Engineer: The target is a nuclear transport factor 2 family protein from Alphaproteobacteria.

Target sequence: MSNFEDLKAISAVAKLYFDGTHYSDGDKMERAFAEGCQIIGKTMREERDDWIASIRKRPSPDSKGAAYDYEIQAITIDNGVATAKLLTPINGMVFTDIMTLLKGEDGVWRVFAKVFYRQK

Starting minibinder sequence: SIEEELEKIIKKIKKLQKKLLKNPGDKKILNKIAKLALKRFKLSKSKSNILVIRVKGYTFFLFPDPENKVIYIYAINLKKEGEELEHAVDVDD

Backbone model:
């Protein structure tokens, strides 16, 4: 039963991320990603605050007519640790995101690292 | 073999998933998928106990609760706030 409530919370974190990126909503991004979270691709590494600041400044995908086509493809949960595999089509590119999540001492699930790969 | 049984289960789930296109909340279809998911969870110990399927804008999560002998189904629509489905399927062993 604890997995059910954790699953609901983790899926909500993913939705915060999708809405944050789709609407350039940095407040939702700050709710989803823990302070100090690392955003890591093959050729770049960025800390949460710099990454979210860049999202706040860009014209949102929604304002450019982009479809909301984000996917949660897999979730694993082991006590207070979880992973989520996401598909994020943004700005003509398609990314695979692997996120690692922790349930904090406050009982709130947040992303502590996002590693991504650009498929296209 | 175990691999052959898993492939058969996955194929059956995909067929039922297509039937959900007409009505994603169809409890008869969801019950059938849940029982197949239970067989999959019992046969495959190396993967997550959460099966994710997507139908018509909904993302469904299926996962076991062996203590209560149920498979839980939780579904959300990522585009629509507050559109959720919670369903439990009683299973015997």
């Amino acid at each position: 039963m604890s997995n059910f409530e954790d699953l609901k919370a983790i899926s909500a974190v993913a939705k915060l991320y999708f809405d944050g990126t789709h609407y350039s909503d940095g407040d939702k991004m700050e709710r989803a990603f823990a302070e100090g979270c690392q955003i890591i691709g093959k050729t770049m590494r960025e800390e949460r605050d710099d990454w979210i600041a860049s999202i706040r400044k860009r014209p949102s995908p929604d304002s450019k007519g982009a479809a909301y086509d984000y996917e949660i493809q897999a979730i694993t949960i082991d006590n207070g640790v979880a992973t989520a595999k996401l598909l994020t089509p943004i700005n003509g590119m398609v990314f695979t995101d692997i996120m690692t999540l922790l349930k904090g001492e406050d009982g709130v699930w947040r992303v502590f690292a996002k590693v991504f790969y650009r498929q296209k | 073999s175990i691999e052959e049984e898993l492939e058969k289960i996955i194929k059956k789930i995909k067929k039922l998933q297509k039937k959900l296109l007409k009505n994603p909340g169809d409890k008869k279809i969801l019950n059938k998928i849940a029982k197949l998911a239970l067989k999959r969870f019992k046969l495959s110990k190396s993967k997550s106990n959460i099966l994710v399927i997507r139908v018509k804008g909904y993302t469904f999560f299926l996962f076991p609760d062996p203590e209560n002998k149920v498979i839980y189904i939780y579904a959300i629509n990522l585009k629509k706030e507050g559109e959720e489905l919670e369903h439990a399927v009683d299973v015997d062993d």

Analyst: All structures and binding outcomes here are computed predictions, not measurements.

Engineer: Does I50->L/D65->N/E86->D make the starting design a weaker binder?

Analyst: Yes, it is predicted to be far weaker. Originally, binder I50 rests against target I75 and I77, binder D65 grazes target M1, and binder E86 meets target F4 and forms a salt bridge with target K8. The variant cannot be placed reliably on the target, so its contacts cannot show which of these conservative mutations is costly.

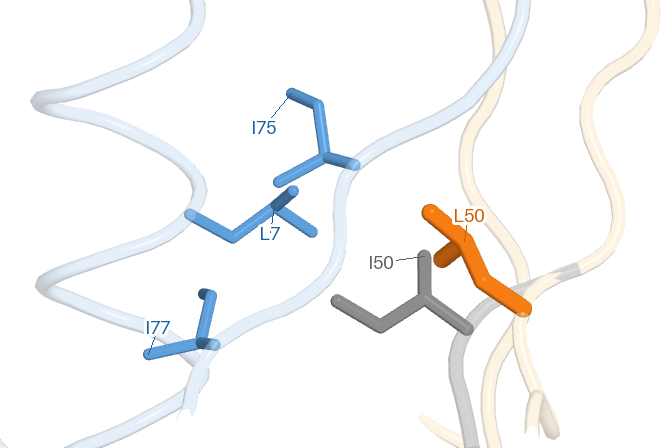
I50->L near target L7, I75 and I77, with the old side chain gray, the new one orange and target residues blue. In every panel, a dashed line is a polar contact in that particular model; the text follows the consensus of the predictions, so the two can differ.

Engineer: Does F63->A/E86->S hold the target more firmly than the starting design?

Analyst: No, less firmly in the prediction. Binder F63, on strand 2, covers target F4 and L7, whereas alanine hardly reaches L7. Serine at binder position 86 loses the salt bridge to target K8 and most contact with F4. Both mutations uncover the same target helix, which probably explains the loss.

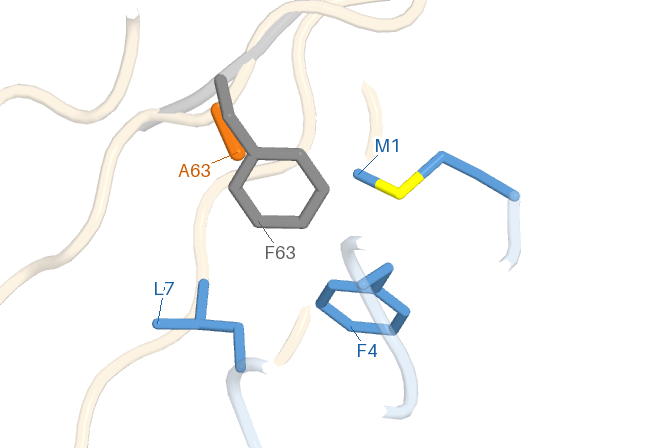
F63->A beside target M1, F4 and L7.

Engineer: Verdict on K12->E/K79->A?

Analyst: Predicted to be detrimental. Binder position 12 has no steady target contact either way, and binder position 79 keeps touching target Y68. Binder S48 loses contact with target T76, but other contacts appear, leaving no clear explanation.

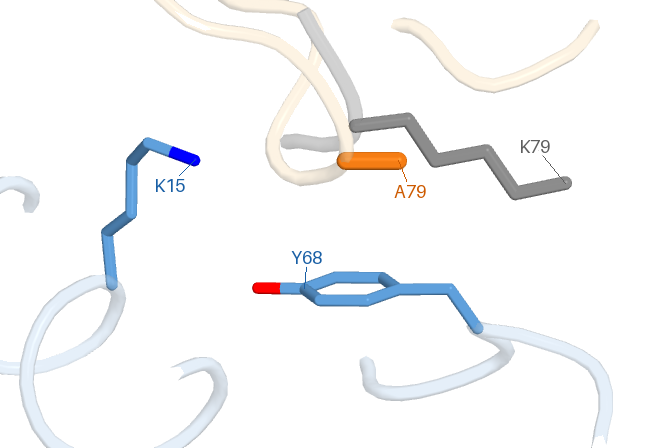
K79->A beside target K15 and Y68.

Engineer: What is the expected effect of I76->M/D90->K?

Analyst: It is expected to enhance binding, and becomes the best design so far. On binder strand 3, I76 only brushes target S11 and I72, while the longer, flexible methionine lies against S11 and K15. Binder L78 also gains a backbone hydrogen bond to target Y68. Binder position 90 makes no steady contact, so methionine's reach is the likelier cause, though it is not tested alone.

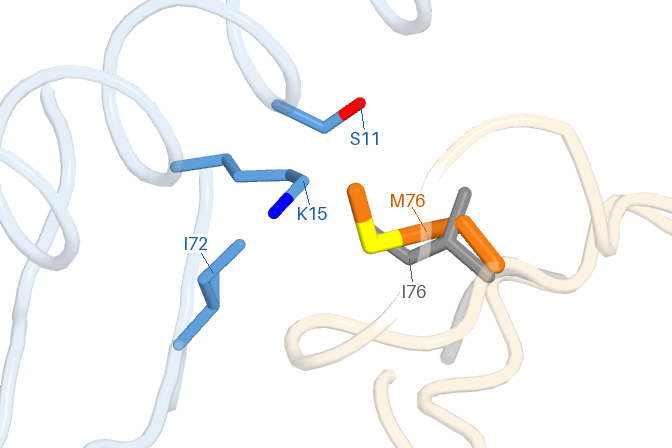
I76->M among target S11, K15 and I72.

Engineer: Does adding L78->E/E81->F weaken that design?

Analyst: Yes, predicted binding is much weaker. Binder loop residue L78 nestles against target K15, F18 and I72, with backbone hydrogen bonds to K15 and Y68. Glutamate gives up nearly all of this, plausibly because its charge suits the nonpolar patch poorly. Binder F81 removes a negative charge near target D19 and contacts target K15 and L16, evidently without rescuing the pair.

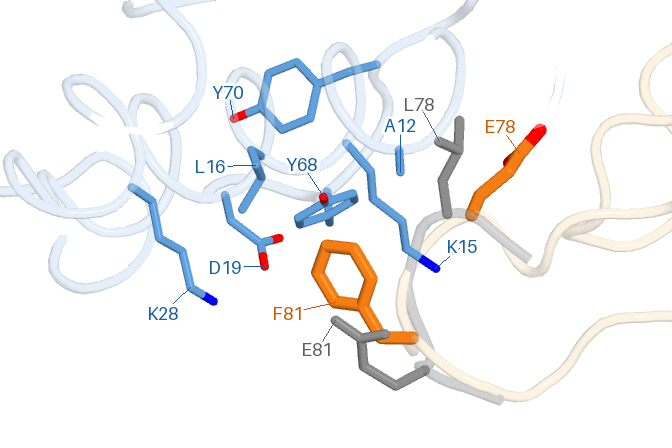
L78->E/E81->F near target K15, L16, D19 and Y68.

Engineer: Is the target bound more firmly with I50->K/F61->L than by the best design so far?

Analyst: No, far less firmly by prediction, and no reliable bound arrangement emerges. Binder I50 and F61 together cover target L7, S11, I72, I75 and I77. Putting a charge on this mostly hydrophobic surface could hurt, as could removing the broad aromatic ring.

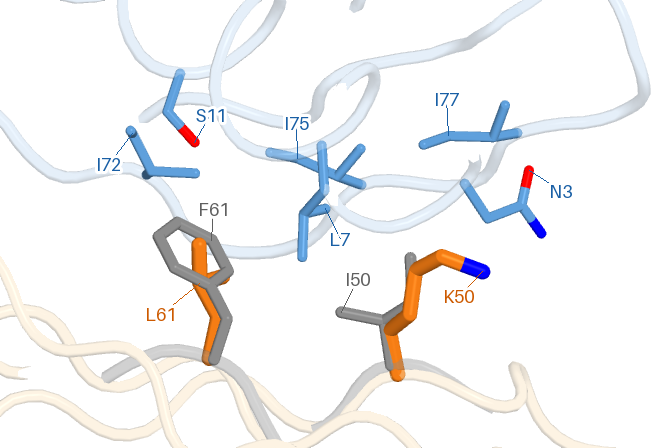
I50->K/F61->L near target L7, S11, I72, I75 and I77.

Engineer: Verdict on V52->I/K79->A?

Analyst: Beneficial in the prediction, so both mutations are carried forward. On binder strand 1, V52 touches target Q73, whereas isoleucine, one carbon larger, reaches the nonpolar I72 and A74. Binder A79 still meets target Y68, and binder K80 gains a backbone hydrogen bond to target K15. A better hydrophobic fit may contribute, but the mutations cannot be credited separately.

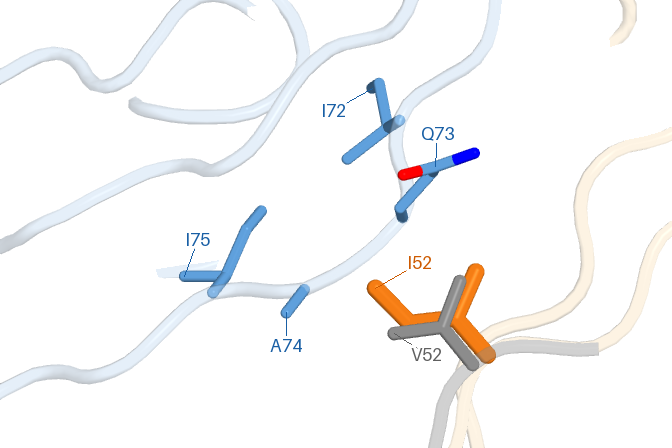
V52->I along target I72, Q73, A74 and I75.

Engineer: What effect should K28->E/S48->N have on binding?

Analyst: It is expected to diminish binding greatly. Binder S48 hydrogen-bonds to the backbone of target I75, while asparagine loses that bond and leans on target T76. Binder position 28 has no steady contact, which suggests that serine's short reach to the target backbone matters.

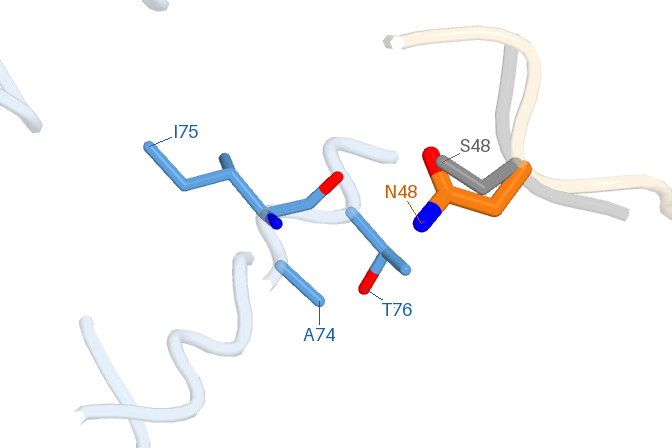
S48->N beside target A74, I75 and T76.

Engineer: Does F63->W/E86->R give a weaker binder?

Analyst: Yes, far weaker as modelled. Tryptophan keeps contact with target F4 and L7 but loses N3, and binder I50 and Y72 lose their contacts with that helix, perhaps through crowding. Arginine puts a positive charge where binder E86 pairs with target K8. Binder E84 takes over the salt bridge, apparently without making up the loss.

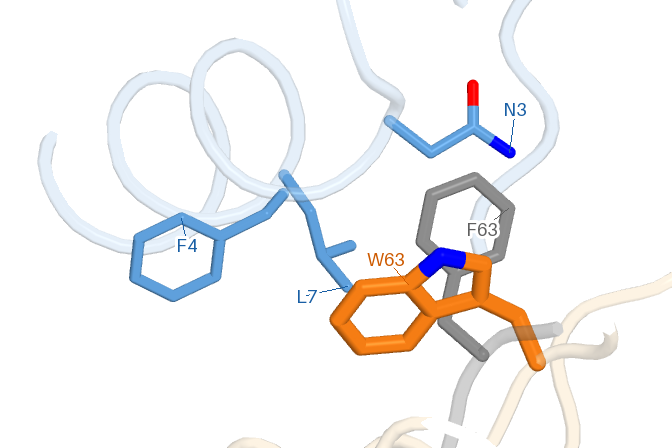
F63->W beside target N3, F4 and L7.

Engineer: Does I52->M/L78->F/E86->A grip more firmly than the best design so far?

Analyst: No, the computed grip is far looser, and the binder's placement is uncertain. Binder I52 and L78 both touch target I72, where differently shaped replacements may fit poorly, and alanine cannot form a salt bridge with target K8. Any of the three could be responsible.

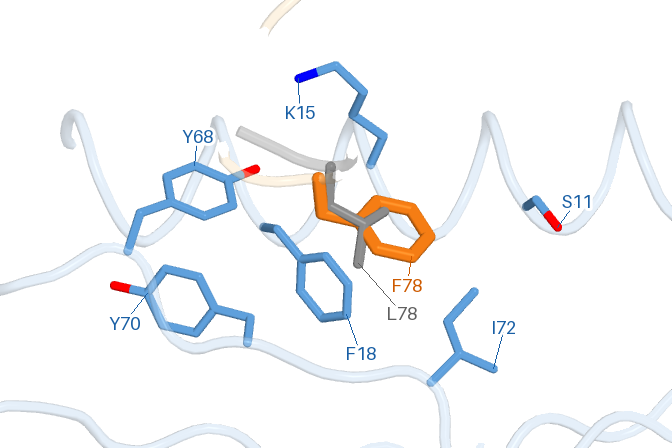
L78->F among target K15, F18, Y68 and I72.

Engineer: Verdict on Y72->K/L78->M?

Analyst: Detrimental, according to the prediction. Binder K72 touches target F4 as the tyrosine does, and binder M78 retains leucine's backbone hydrogen bonds and its contacts with target K15, F18 and I72. The contacts do not explain this result.

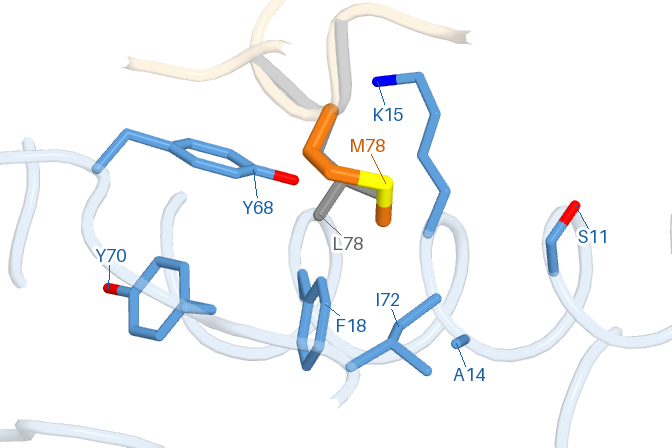
L78->M among target K15, F18, Y68 and I72.

Engineer: What is expected of I52->V/E86->L?

Analyst: It is expected to diminish binding. Returning to valine trades target I72 and A74 for Q73 again. Leucine at binder position 86 keeps contact with target F4 but loses the salt bridge to K8. Both losses plausibly contribute.

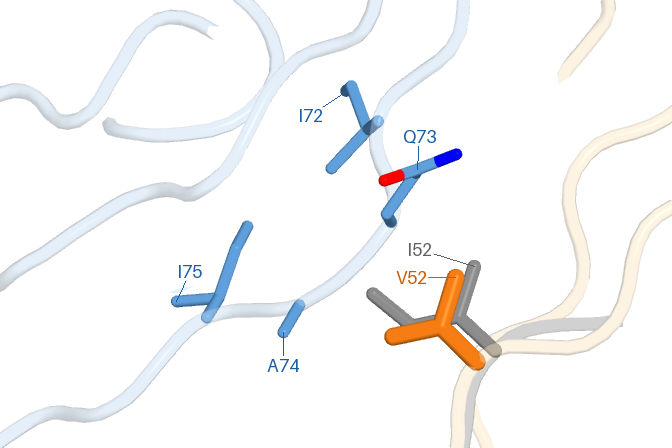
I52->V along target I72, Q73, A74 and I75.

Engineer: Is the binder weaker with I50->M/E86->P?

Analyst: Yes, much weaker in the prediction. Binder M50 keeps target L7 but lets go of I75 and I77, and nearby binder S48 loses its hydrogen bond. Binder P86 makes no steady target contact, and because proline lacks a backbone amide hydrogen, it may also disturb strand 4.

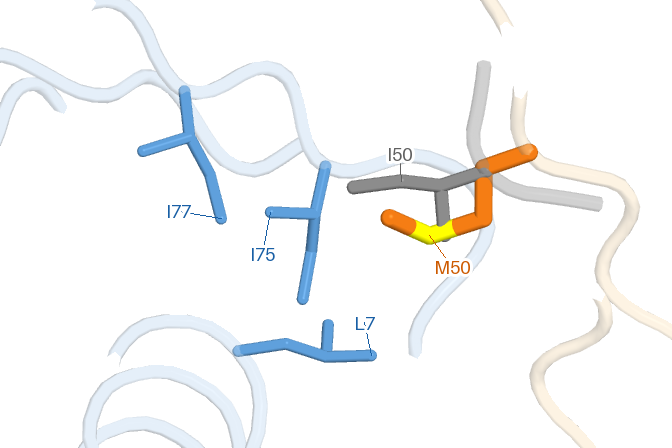
I50->M near target L7, I75 and I77.

Engineer: Does M76->A/E86->L hold the target more firmly than the best design so far?

Analyst: No, less firmly as computed. Alanine no longer reaches target K15, and leucine gives up the pairing with target K8. Binder L78 also loses its side-chain contact with target K15, and binder E81 its salt bridge there. Poorer engagement of both target lysines is a likely reason.

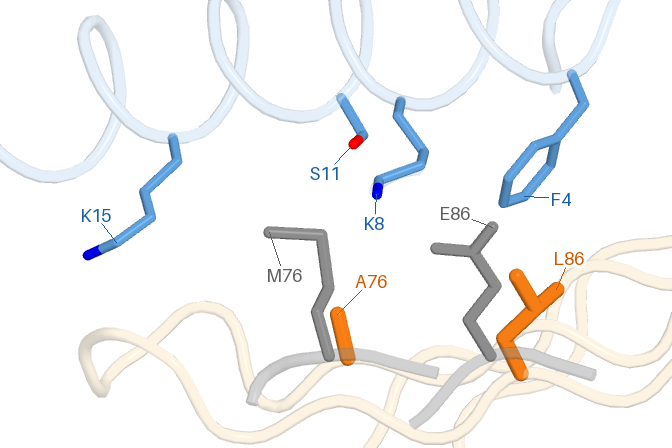
M76->A/E86->L near target F4, K8, S11 and K15.

Engineer: Verdict on M76->I/A79->P?

Analyst: Predicted to be detrimental. Isoleucine only skims target S11 and K15, where methionine lies against K15. Proline preserves the contact with target Y68 but restricts the binder's loop. Either the shorter reach or the stiffer backbone could be at fault.

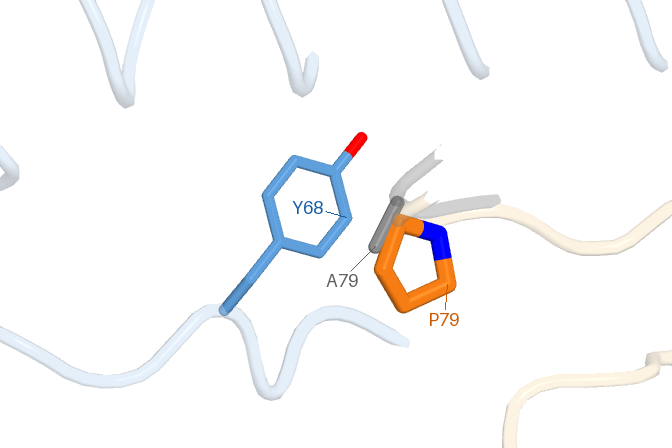
A79->P beside target Y68.

Engineer: What is the expected effect of Q17->A/K18->E/F63->L?

Analyst: It is expected to enhance binding, making this the best design so far. Binder L63 touches target N3, F4 and L7 just as phenylalanine does, so a ring seems unnecessary there, and binder I52 gains contact with target I75. Binder positions 17 and 18, in helix 1, make no steady target contact but could act indirectly. The source of the gain is unresolved.

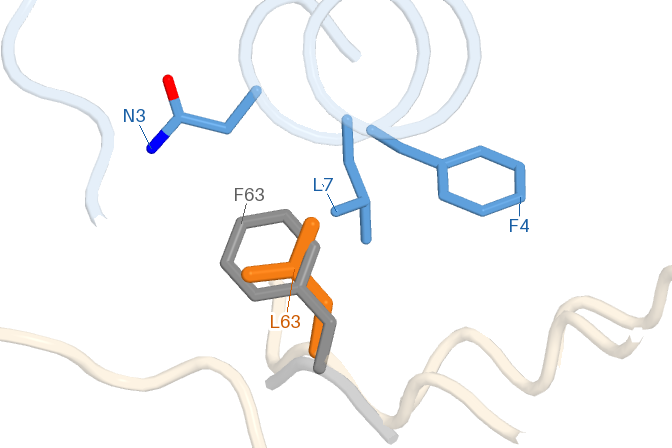
F63->L beside target N3, F4 and L7.

Engineer: Does M76->L/E81->D weaken that design?

Analyst: No, predicted binding is about equivalent, and the mutations are not kept. Binder D81, like the glutamate, forms a salt bridge with target K15 while sitting near the like-charged target D19. Binder L76 loses methionine's contact with target K15 and only grazes S11, so that contact appears dispensable here.

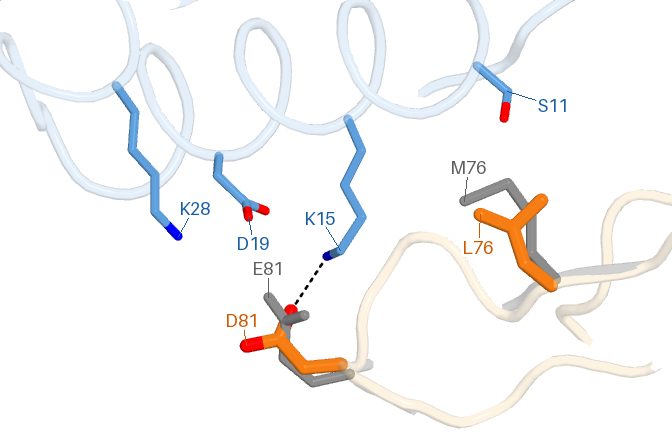
M76->L/E81->D near target S11, K15, D19 and K28.

Engineer: Does F61->Y/E86->L bind more firmly than the best design so far?

Analyst: No, it is modelled to bind less firmly. Tyrosine keeps target L7 and hydrogen-bonds to S11, but loses I72. Leucine again drops the salt bridge to target K8, and binder M76 slips off target K15. The new hydrogen bond seemingly cannot offset these losses.

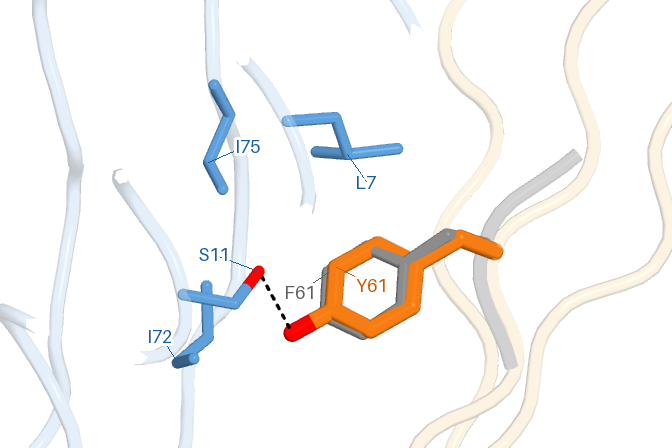
F61->Y among target L7, S11, I72 and I75.

Engineer: Which design is best overall?

Analyst: The one carrying Q17->A/K18->E/V52->I/F63->L/I76->M/K79->A/D90->K. It is predicted to bind far better than the starting design, with a confidently modelled interface.

Final sequence: SIEEELEKIIKKIKKLAEKLLKNPGDKKILNKIAKLALKRFKLSKSKSNILIIRVKGYTFFLLPDPENKVIYIYAMNLAKEGEELEHAVKVDD

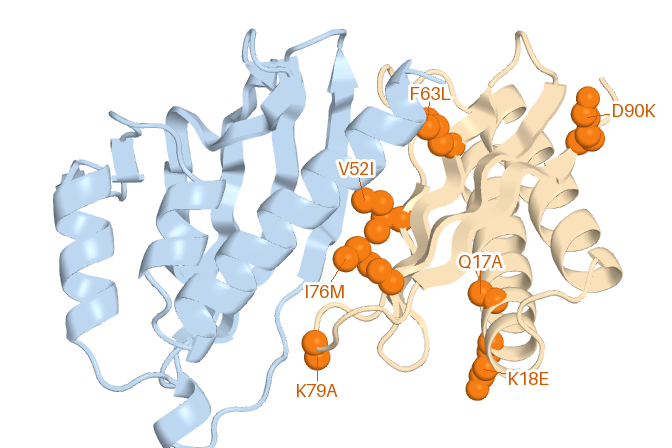
The final complex, with the target pale blue, the binder pale orange and side chains that differ from the start as orange spheres.

Engineer: What does this target want from a binder?

Analyst: The predictions favor closely fitted hydrophobic side chains across the target's first helix and its strand from E71 to I77. On the binder, that means isoleucine at 50 for target L7, I75 and I77, isoleucine at 52 for target I72, A74 and I75, and phenylalanine at 61 for target L7, S11 and I72. Binder position 63 suits a mid-sized residue such as leucine, joining binder Y72 and Y74 around target F4. Binder position 76 accepts methionine or apparently leucine, and 78 suits leucine against target F18 and I72.

Around that core, they favor specific polar partners: binder S48 for the backbone of target I75, binder E86 for target K8, and an acidic residue at binder position 81 for target K15. Binder R54 pairs with target E71, though no variant tests it.

They disfavor variants with a charge at binder position 50 or 78, a very small or very bulky residue at 63, or asparagine at 48, and every variant that replaces binder E86 fares worse. Since the mutations always come in groups, each single-position preference remains an inference.